# Reshaping an antibody interface with a ferredoxin

Our target is a 4Fe-4S ferredoxin from Bacillales.

Here is its sequence: MSNLSTKLVPQRAEASIIIDRDKCIGCNICVQVCPMGILALDKDKKAYMKYDECWYCTPCQTDCPVDAVTVNLPYLVR

And here is the starting antibody Fv, with each chain numbered sequentially: VH: EVKLEESGGGLVQPGGSMKLSCAASGFIFSNDMMDWVRQSPEKGLEWVAEIDLQSRGAATNYAESVKGRFTISRDDSRSVVYLQMNNLKPEDTGIYYCTGDYYDYWGQGTTLTVSS VL: DIVLTQSPASLAVSLGQRATISCRASESLLLKGVEFMNWFQQKAGQPPKFLIYAGNRLKSGVPARFSGSGSGTDFSLIIHPVEEDDTAVYFCQQDLKSPDTFGGGTKLEIK

The two are predicted to dock like this:
């Protein structure tokens, strides 16, 4: 890091939950286990974020049987 | 509270047309794909049509039994989904439900009767 | 299309006992360790209500006396103990292959 301010403030430029559409099988598990109800299935039976209000609790990632779901944690400030 | 309310059903002769509406409230309509499902004593529950988010091009799919005769559409500014039904047949008779969030939300249904 | 055949068409069960509703699929619903079988409840004059997804997982708010079991082509909805509020028609539904299809329904009555 340079001699500029060392605080890096994350920008929420990317989705909090990343769905690998090639792996997703449309099983509805991640949608239903999310306590915030922020995931849905689209017409191709692929999961997506319908709301951007993730609490980063990770059951969607943990319960995915094909590892298609990744919870993208906010960048940590050093 | 999520609410879906269908309307526009009634009696129509074979070969006729009817347009169903489904008014939605209590959720962000533009973020949900929407479906129509019908129910009859003869065929039970039958998926009819779906429409994707407007932001993803509002792509549609239809059951083979209704392709070319039915058109699903959505108006996100009014939070309404429509089903335009043309060339109606007696086998189209039933209760038509609007559903959202992959069968989590259902309306009370509107009844269509196709009979001479 | 995947055909779902439910049995029996109707049954009557005493309060507090076990109800078992069967659904047979015309082809396997198993993919990558998941059973693509769902269950719905429809009370008189109401739309269907989603109960069970992925073969045996309960929707939020559904009582634990409901359970789903089975694999491949043979599935069951089990209600134990049966309560008066359980009087309804129950439908199985598959979402493995388009189009989504439903079983013909099983009417449950409480004696």
């Amino acid at each position: 890091m340079s001699n500029l301010s060392t605080k890096l403030v994350p920008q929420r430029a990317e989705a909090s939950i990343i769905i690998d559409r090639d792996k997703c099988i449309g099983c509805n598990i991640c949608v239903q286990v999310c306590p915030m109800g922020i995931l849905a299935l689209d017409k191709d039976k692929k999961a997506y974020m319908k709301y951007d209000e993730c609490w980063y609790c990770t059951p969607c990632q943990t319960d995915c049987p094909v590892d298609a779901v990744t919870v993208n944690l906010p960048y940590l400030v050093r | 509270e999520v609410k879906l309310e269908e309307s526009g059903g009634g009696l129509v002769q074979p070969g006729g047309s009817m347009k169903l509406s489904c008014a939605a409230s209590g959720f962000i309509f533009s973020n949900d794909m929407m479906d129509w499902v019908r129910q009859s004593p003869e065929k039970g529950l039958e998926w009819v049509a779906e429409i994707d988010l407007q932001s993803r091009g509002a792509a549609t799919n239809y059951a083979e039994s209704v392709k070319g005769r039915f058109t699903i559409s959505r108006d996100d500014s009014r939070s309404v989904v429509y089903l335009q039904m043309n060339n109606l047949k007696p086998e189209d008779t039933g209760i038509y439900y609007c559903t959202g969030d992959y069968y989590d939300y259902w309306g009370q249904g509107t009844t269509l009767t196709v009979s001479s | 299309d995947i055909v779902l055949t439910q049995s029996p068409a109707s049954l009557a069960v005493s309060l507090g006992q076990r109800a078992t509703i069967s659904c047979r699929a015309s082809e396997s619903l198993l993919l990558k360790g998941v059973e693509f079988m769902n269950w719905f409840q429809q009370k008189a004059g109401q739309p269907p209500k989603f109960l069970i997804y992925a073969g045996n997982r309960l929707k939020s708010g559904v009582p634990a006396r409901f359970s789903g079991s089975g694999s491949g082509t043979d599935f069951s909805l089990i209600i134990h103990p049966v309560e008066e509020d359980d009087t309804a028609v129950y439908f199985c539904q598959q979402d493995l292959k388009s189009p989504d299809t439903f079983g013909g329904g099983t009417k449950l009555e409480i004696k």

Every structure and binding outcome we discuss comes from computation, and none has been measured.

## The charged contacts and the surface around target I29

Our first variant changes both the heavy chain (H:) and the light chain (L:); residues without a prefix are the target's. The substitutions are D to N at position H:32, D to Q at H:52, Y to F at L:53 and D to Y at L:100. Their predicted effect on binding is unfavorable against the starting design, which remains our current lead.

H:N32 gives up the salt bridge to K50, and L:Y100 rests against K45 without pairing with its charge. H:Q52 touches D42 as well as K43, while L:F53 keeps the contacts with I29 and Q32. Lost charge pairing is a plausible cause, though we cannot single out one substitution.

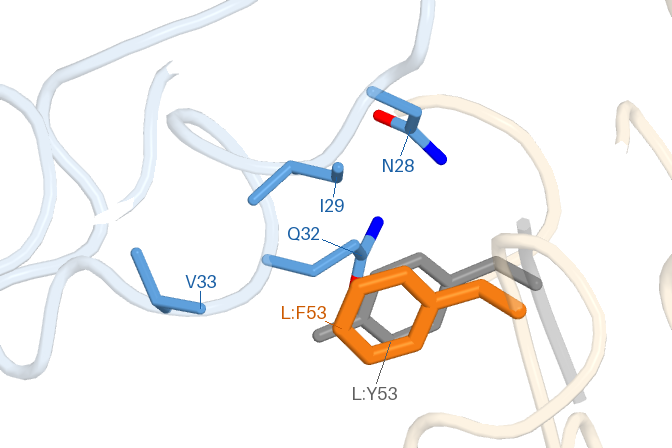
Here is Y to F at position L:53, with the old side chain gray, the new one orange and target N28, I29, Q32 and V33 blue. Throughout, dashed lines are the polar contacts of just the one model drawn; the description keeps to bonds found in a majority of the models.

Next come D to T at position H:52 and A to L at L:54. This variant is predicted to bind much less avidly than the current lead. It yields no reliable complex, so we have only the old contacts to go on: H:D52 lies against K43, and L:A54 against I29. Leucine may be too large for alanine's place, but the heavy-chain change could matter too.

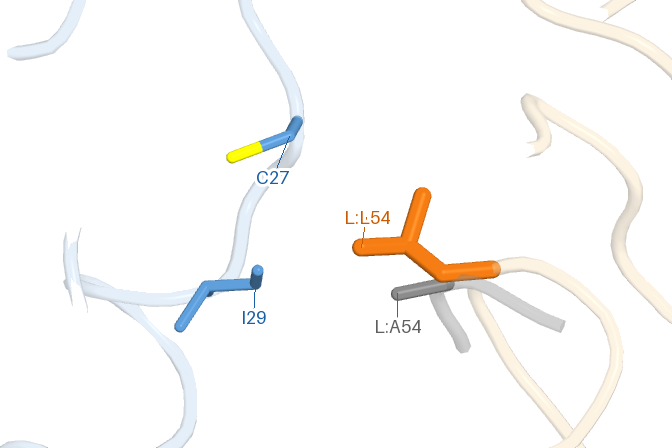
We see A to L at position L:54 beside target C27 and I29.

Now take R to P at position H:56 with V to D at L:34. The predicted outcome is a large loss of affinity, with no dependable placement on the target. In the current lead, H:R56 pairs with D42 and leans on Y48, while L:V34 sits against C27, I29 and P65. Proline cannot form that salt bridge, and aspartate would bring a charge to a nonpolar patch. Either could be costly.

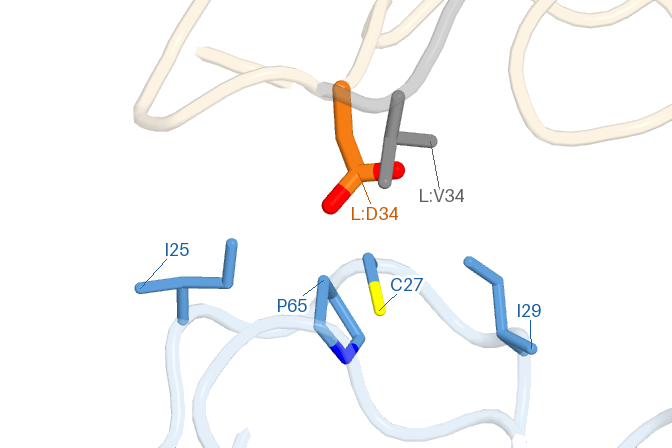
This is V to D at position L:34, with target I25, C27, I29 and P65.

What about F to V at position L:36 with Y to F at L:53? The computed effect on binding is strongly unfavorable, and the bound arrangement is uncertain. L:F36 normally covers I25, G26 and C27, a stretch that valine probably cannot span. Since L:F53 keeps its contacts in our first variant, suspicion falls more on the lost ring at L:36.

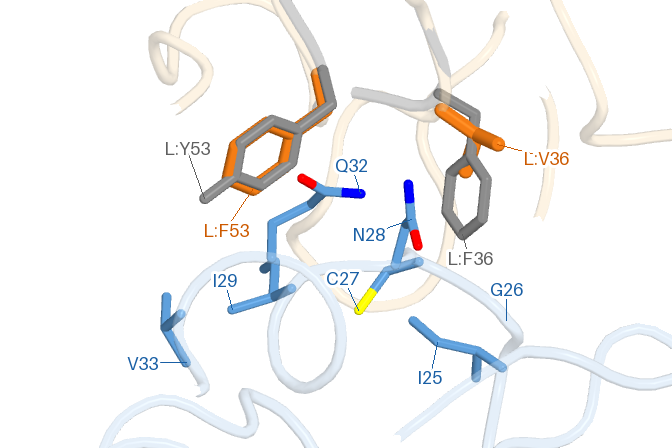
Y to F at position L:53 and F to V at L:36 appear with target I25 through I29, Q32 and V33.

We turn to E to D at position H:50 and Y to K at H:102. This variant is expected to bind about as well as the current lead, which we keep. The shorter acid no longer reaches K43, and the lysine abandons the tyrosine's contacts with N28, L41 and K45. Elsewhere, H:D104 gains a hydrogen bond to Q32. Perhaps that compensates, or perhaps the lost contacts contribute little.

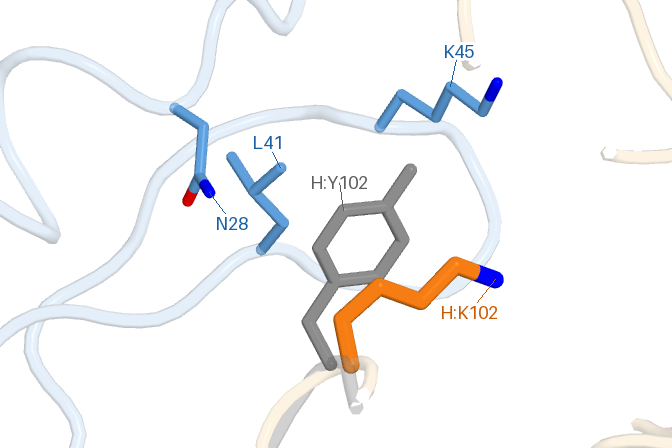
Here is Y to K at position H:102, with target N28, L41 and K45.

Back on the light chain, we try Y to V at position L:53 and R to G at L:57. The prediction is a loss of affinity. Glycine removes the arginine's salt bridge to D63 and its packing against I29. Valine, at a framework position, keeps Q32 but trades I29 for N28. L:A54 also leaves I29, and H:D32 loses its pairing with K50, so the cost may be spread across the interface.

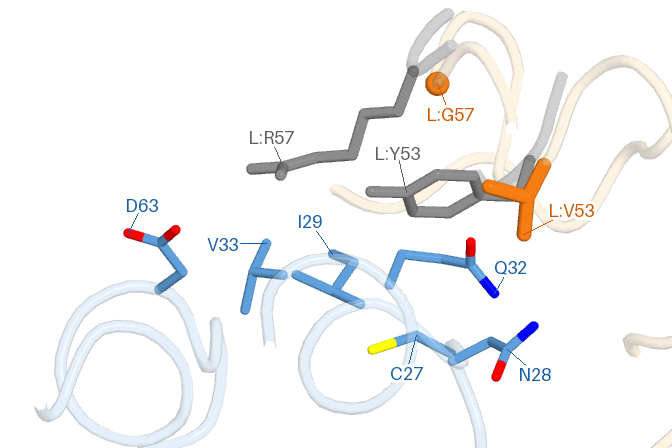
Y to V at position L:53 and R to G at L:57 are shown with target N28, I29, Q32 and D63.

## Around target D42, Y48 and I25

Our next variant combines M to F at position H:33, L to T at H:53, L to F at L:31 and F to Y at L:36. The modelled effect on binding is unfavorable. The new phenylalanines keep their predecessors' partners: D42 and K43 for H:33, and I25 for L:31. But H:T53 hardly reaches Y48. L:Y36 gains a hydrogen bond to the backbone of I25 while its packing shrinks to C27, and L:V34 loses I29. The new bond may not repay the lost packing.

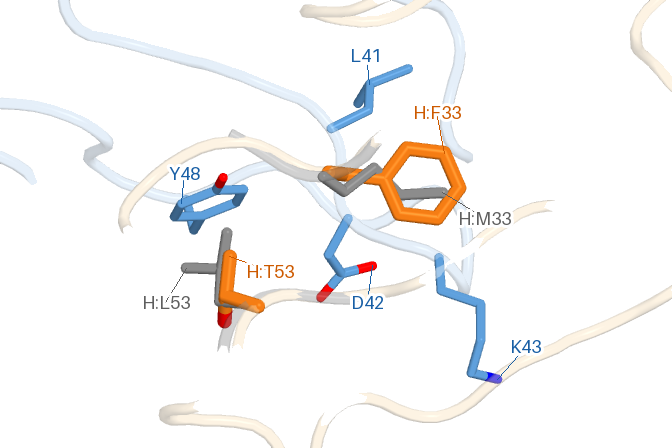
We see M to F at position H:33 and L to T at H:53, with target L41, D42, K43 and Y48.

Consider N to D at position H:31, R to L at H:56, V to D at L:34 and D to N at L:95. This variant is predicted to bind far less avidly than the current lead, and no trustworthy complex emerges. Beforehand, H:N31 hydrogen-bonds with Y48 and K50, and the backbone of L:D95 with K45. Once again we remove the arginine that pairs with D42 while placing an acid by the nonpolar I29 patch, so those explanations remain entangled.

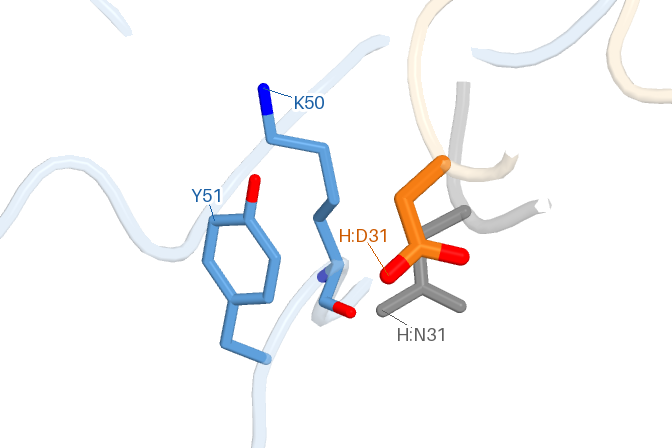
This is N to D at position H:31, beside target K50 and Y51.

Now we make M to R at position H:33 and E to T at H:50. The predicted outcome is a gain of affinity, and this becomes the current lead. Like methionine, H:R33 lies against D42 and K43, but it also reaches L41 and hydrogen-bonds to the backbone of D42. H:T50 keeps contact with K43. A long hydrogen-bond donor plausibly suits this spot, although the substitutions share the credit. The gain comes despite like charges drawing close: H:D52 to D42, and H:R56 to R21.

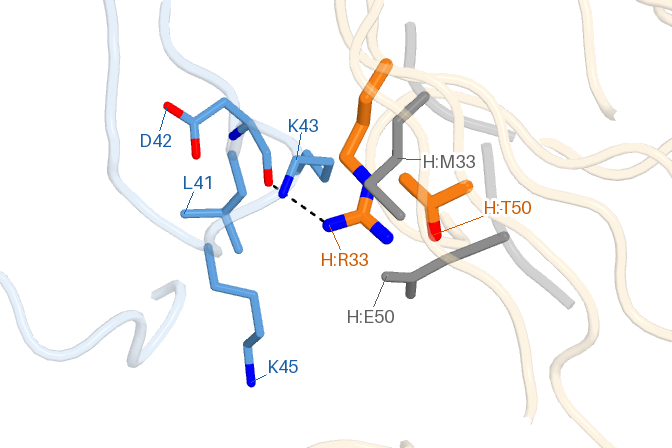
M to R at position H:33 and E to T at H:50 appear with target L41, D42, K43 and K45.

On that background come D to N at position H:104 and K to Y at L:32. Their predicted effect on binding is favorable, and we carry both forward. H:N104 only grazes Q32, where the aspartate makes a hydrogen bond, and L:Y32 meets I25 and V66 just as the lysine does. The contacts alone do not explain the gain, though an aromatic ring may suit those nonpolar partners better than a charged side chain.

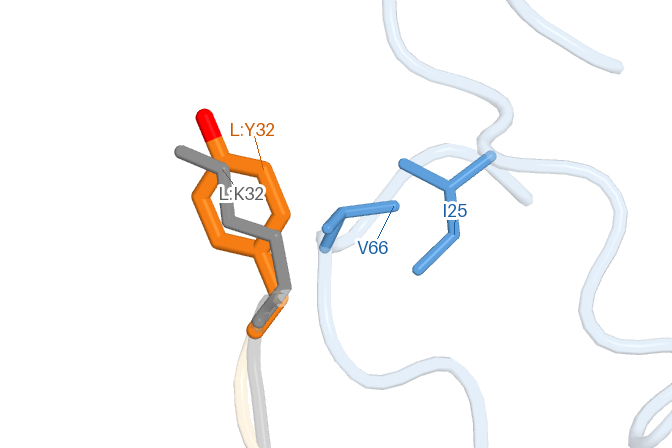
Here is K to Y at position L:32, next to target I25 and V66.

## Target lysines K45 and K50 and their surroundings

Next we pair D to E at position H:32 with D to I at H:101. This variant is expected to bind less avidly than the current lead. Both aspartates form salt bridges with K50. Glutamate preserves that pairing, whereas isoleucine scarcely reaches the lysine. That suggests the acid at H:101 matters, though we never see it changed alone.

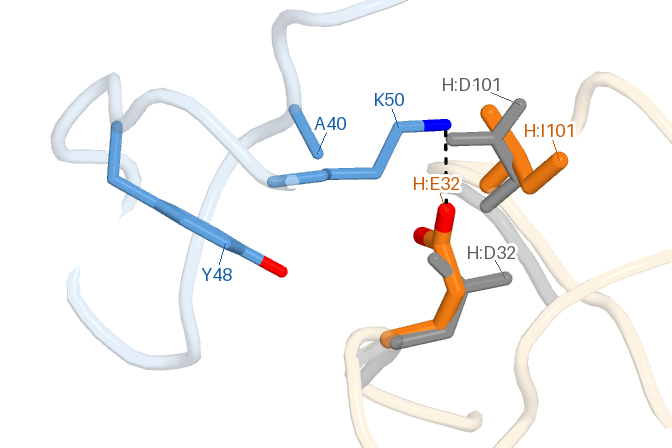
D to E at position H:32 and D to I at H:101 are shown with target A40, Y48 and K50.

Suppose we make Y to V at position L:53 and D to N at L:100. The prediction is a large loss of affinity. L:V53 still touches I29 and Q32 and adds N28, but L:N100 loses the salt bridge to K45 and finds no stable partner. L:D95 picks up a salt bridge to that lysine, apparently without making up the difference. Both the missing charge and the missing ring may contribute.

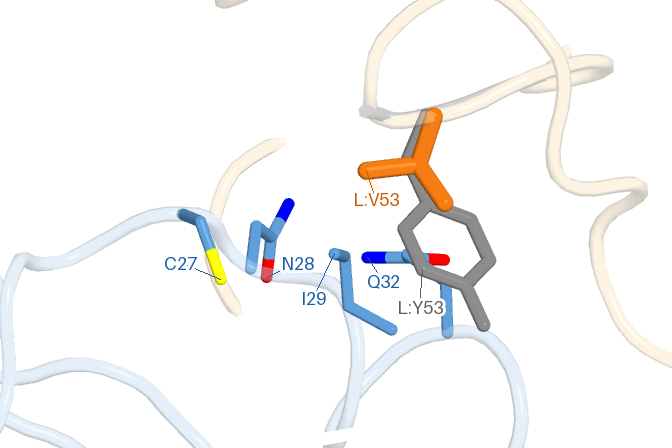
We see Y to V at position L:53 with target C27, N28, I29 and Q32, the old binder overlaid on the new pose.

We move to I to F at position H:28 and R to K at H:33. The computed effect on binding is unfavorable. H:F28 retains contact with Y51. H:K33 stays against L41 and D42 but lacks arginine's hydrogen bond to the D42 backbone, so positive charge alone may not suffice here. Elsewhere, H:D32 loses its salt bridge to K50 and H:Y102 its contact with K45.

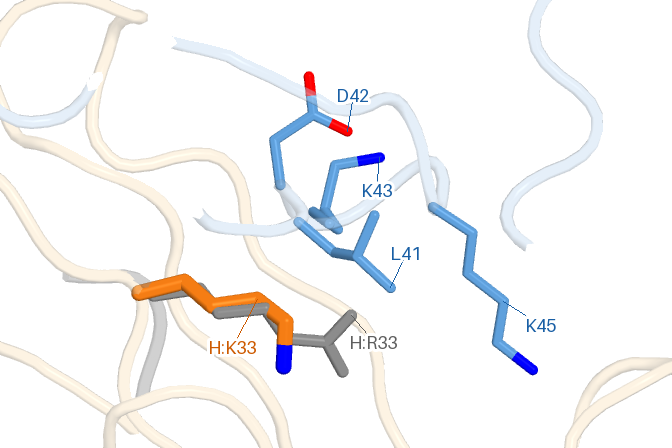
This is R to K at position H:33, with target L41, D42, K43 and K45.

Now consider D to P at position H:32, L to S at L:31, K to I at L:59 and S to D at L:98. This variant is predicted to bind more avidly than the current lead and replaces it, with all four substitutions retained.

L:D98 forms a salt bridge to K45, where serine has no stable contact. L:I59 still rests on Q32 but drops the lysine's hydrogen bond, while H:N104 gains one to Q32 and H:F29 settles against Y51. Other contacts go: H:P32 cannot pair with K50, H:N31 loses its hydrogen bonds, and L:S31 only brushes I25. The added acid near K45 is an attractive explanation, but nothing isolates it.

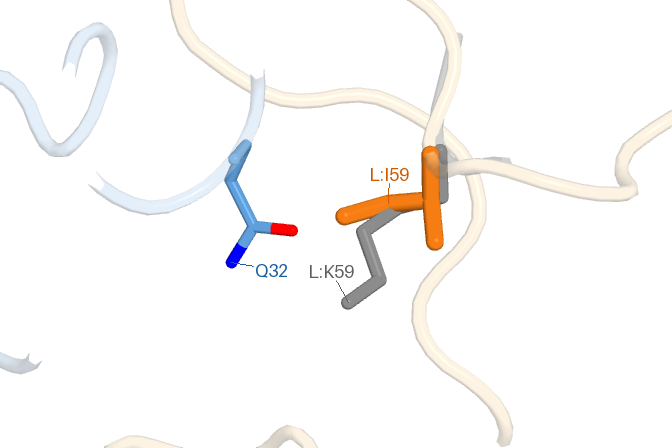
Here is K to I at position L:59, beside target Q32.

## The target stretch from L41 to Y51

From here we try T to D at position H:50 and L to K at H:53. The predicted outcome is a loss of affinity. H:K53 keeps the contact with Y48 and adds a hydrogen bond to the backbone of K50. However, H:D50 largely loses threonine's contact with K43, and H:D52 loses its hydrogen bond to that residue's backbone. A looser fit around K43 may outweigh the new bond.

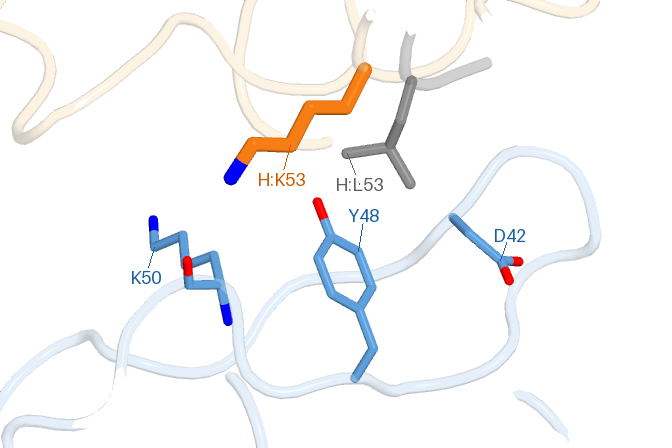
L to K at position H:53 appears with target D42, Y48 and K50.

Take I to V at position H:28, S to I at H:30, L to Q at H:53 and F to S at L:36. The modelled effect on binding is strongly unfavorable, with no reliable bound structure. In the current lead, H:I28 meets Y51, H:S30 skims K50, H:L53 meets Y48, and L:F36 covers I25 and C27. Thinning several nonpolar contacts together could explain this, and it echoes our earlier removal of the L:36 ring.

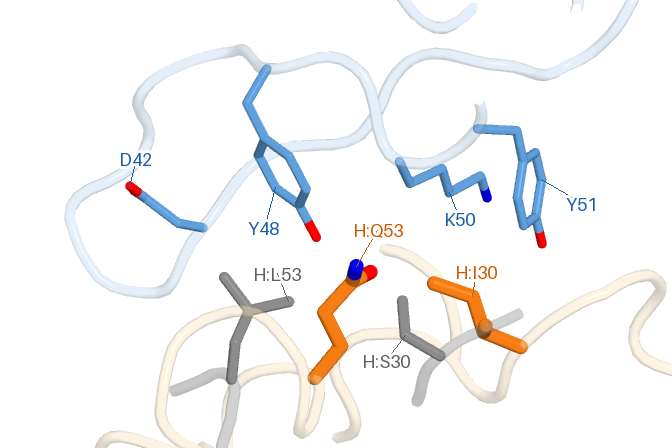
We see L to Q at position H:53 and S to I at H:30, with target D42, Y48, K50 and Y51.

Then come R to Y at position H:33 and Y to Q at H:102. This variant is expected to bind much less avidly than the current lead. H:Y33 touches D42 and K43 without arginine's hydrogen bond, and H:D52 lets go of K43. H:Q102 hydrogen-bonds to the backbone of L41 but leaves N28 and K45, while H:N104 loses its bond to Q32. An earlier variant tolerates losing H:Y102, so the arginine looks the likelier cause, although the background differs.

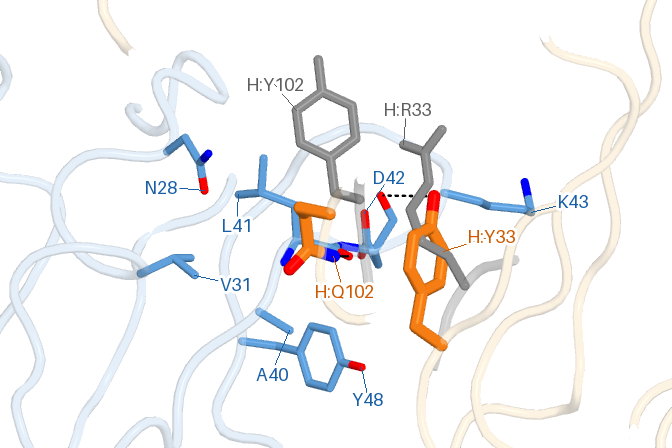
R to Y at position H:33 and Y to Q at H:102 are shown with target N28, L41, D42 and K43.

## The whole interface

Our best design carries H:P32, H:R33, H:T50 and H:N104, together with L:S31, L:Y32, L:I59 and L:D98. It is predicted to bind far better than the starting antibody, and its interface is modelled with confidence.

Its sequence is: VH: EVKLEESGGGLVQPGGSMKLSCAASGFIFSNPRMDWVRQSPEKGLEWVATIDLQSRGAATNYAESVKGRFTISRDDSRSVVYLQMNNLKPEDTGIYYCTGDYYNYWGQGTTLTVSS VL: DIVLTQSPASLAVSLGQRATISCRASESLLSYGVEFMNWFQQKAGQPPKFLIYAGNRLISGVPARFSGSGSGTDFSLIIHPVEEDDTAVYFCQQDLKDPDTFGGGTKLEIK

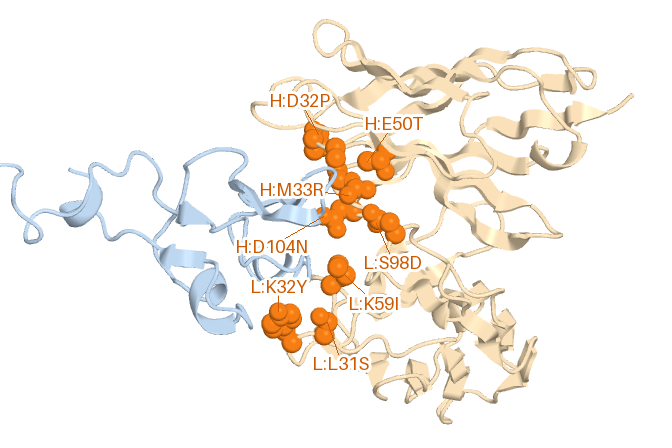
This is the whole final complex, with the target pale blue, the binder pale orange and the side chains that differ from the start as orange spheres.

So what does this target want? Our substitutions always come in groups, so each preference is an inference. The predictions favor acids facing K45 and K50, at L:98 and L:100 for the former and H:101 for the latter, while the acid at H:32 can be spared. Around D42 and K43, they favor arginine at H:33 and aspartate at H:52, both bonding to the target's backbone, with threonine at H:50. They also favor keeping H:R56 paired with D42 and H:L53 against Y48.

Along the surface around I25 and I29, the predictions favor aromatic rings at L:32, L:36 and L:53, small nonpolar side chains at L:34 and L:54, and arginine at L:57 to reach D63.

They argue against putting an acid at L:34, enlarging L:54, shrinking L:36, neutralizing L:100 or H:101, and replacing H:R33, even with lysine. And they give us no reason to trade established packing for an extra hydrogen bond.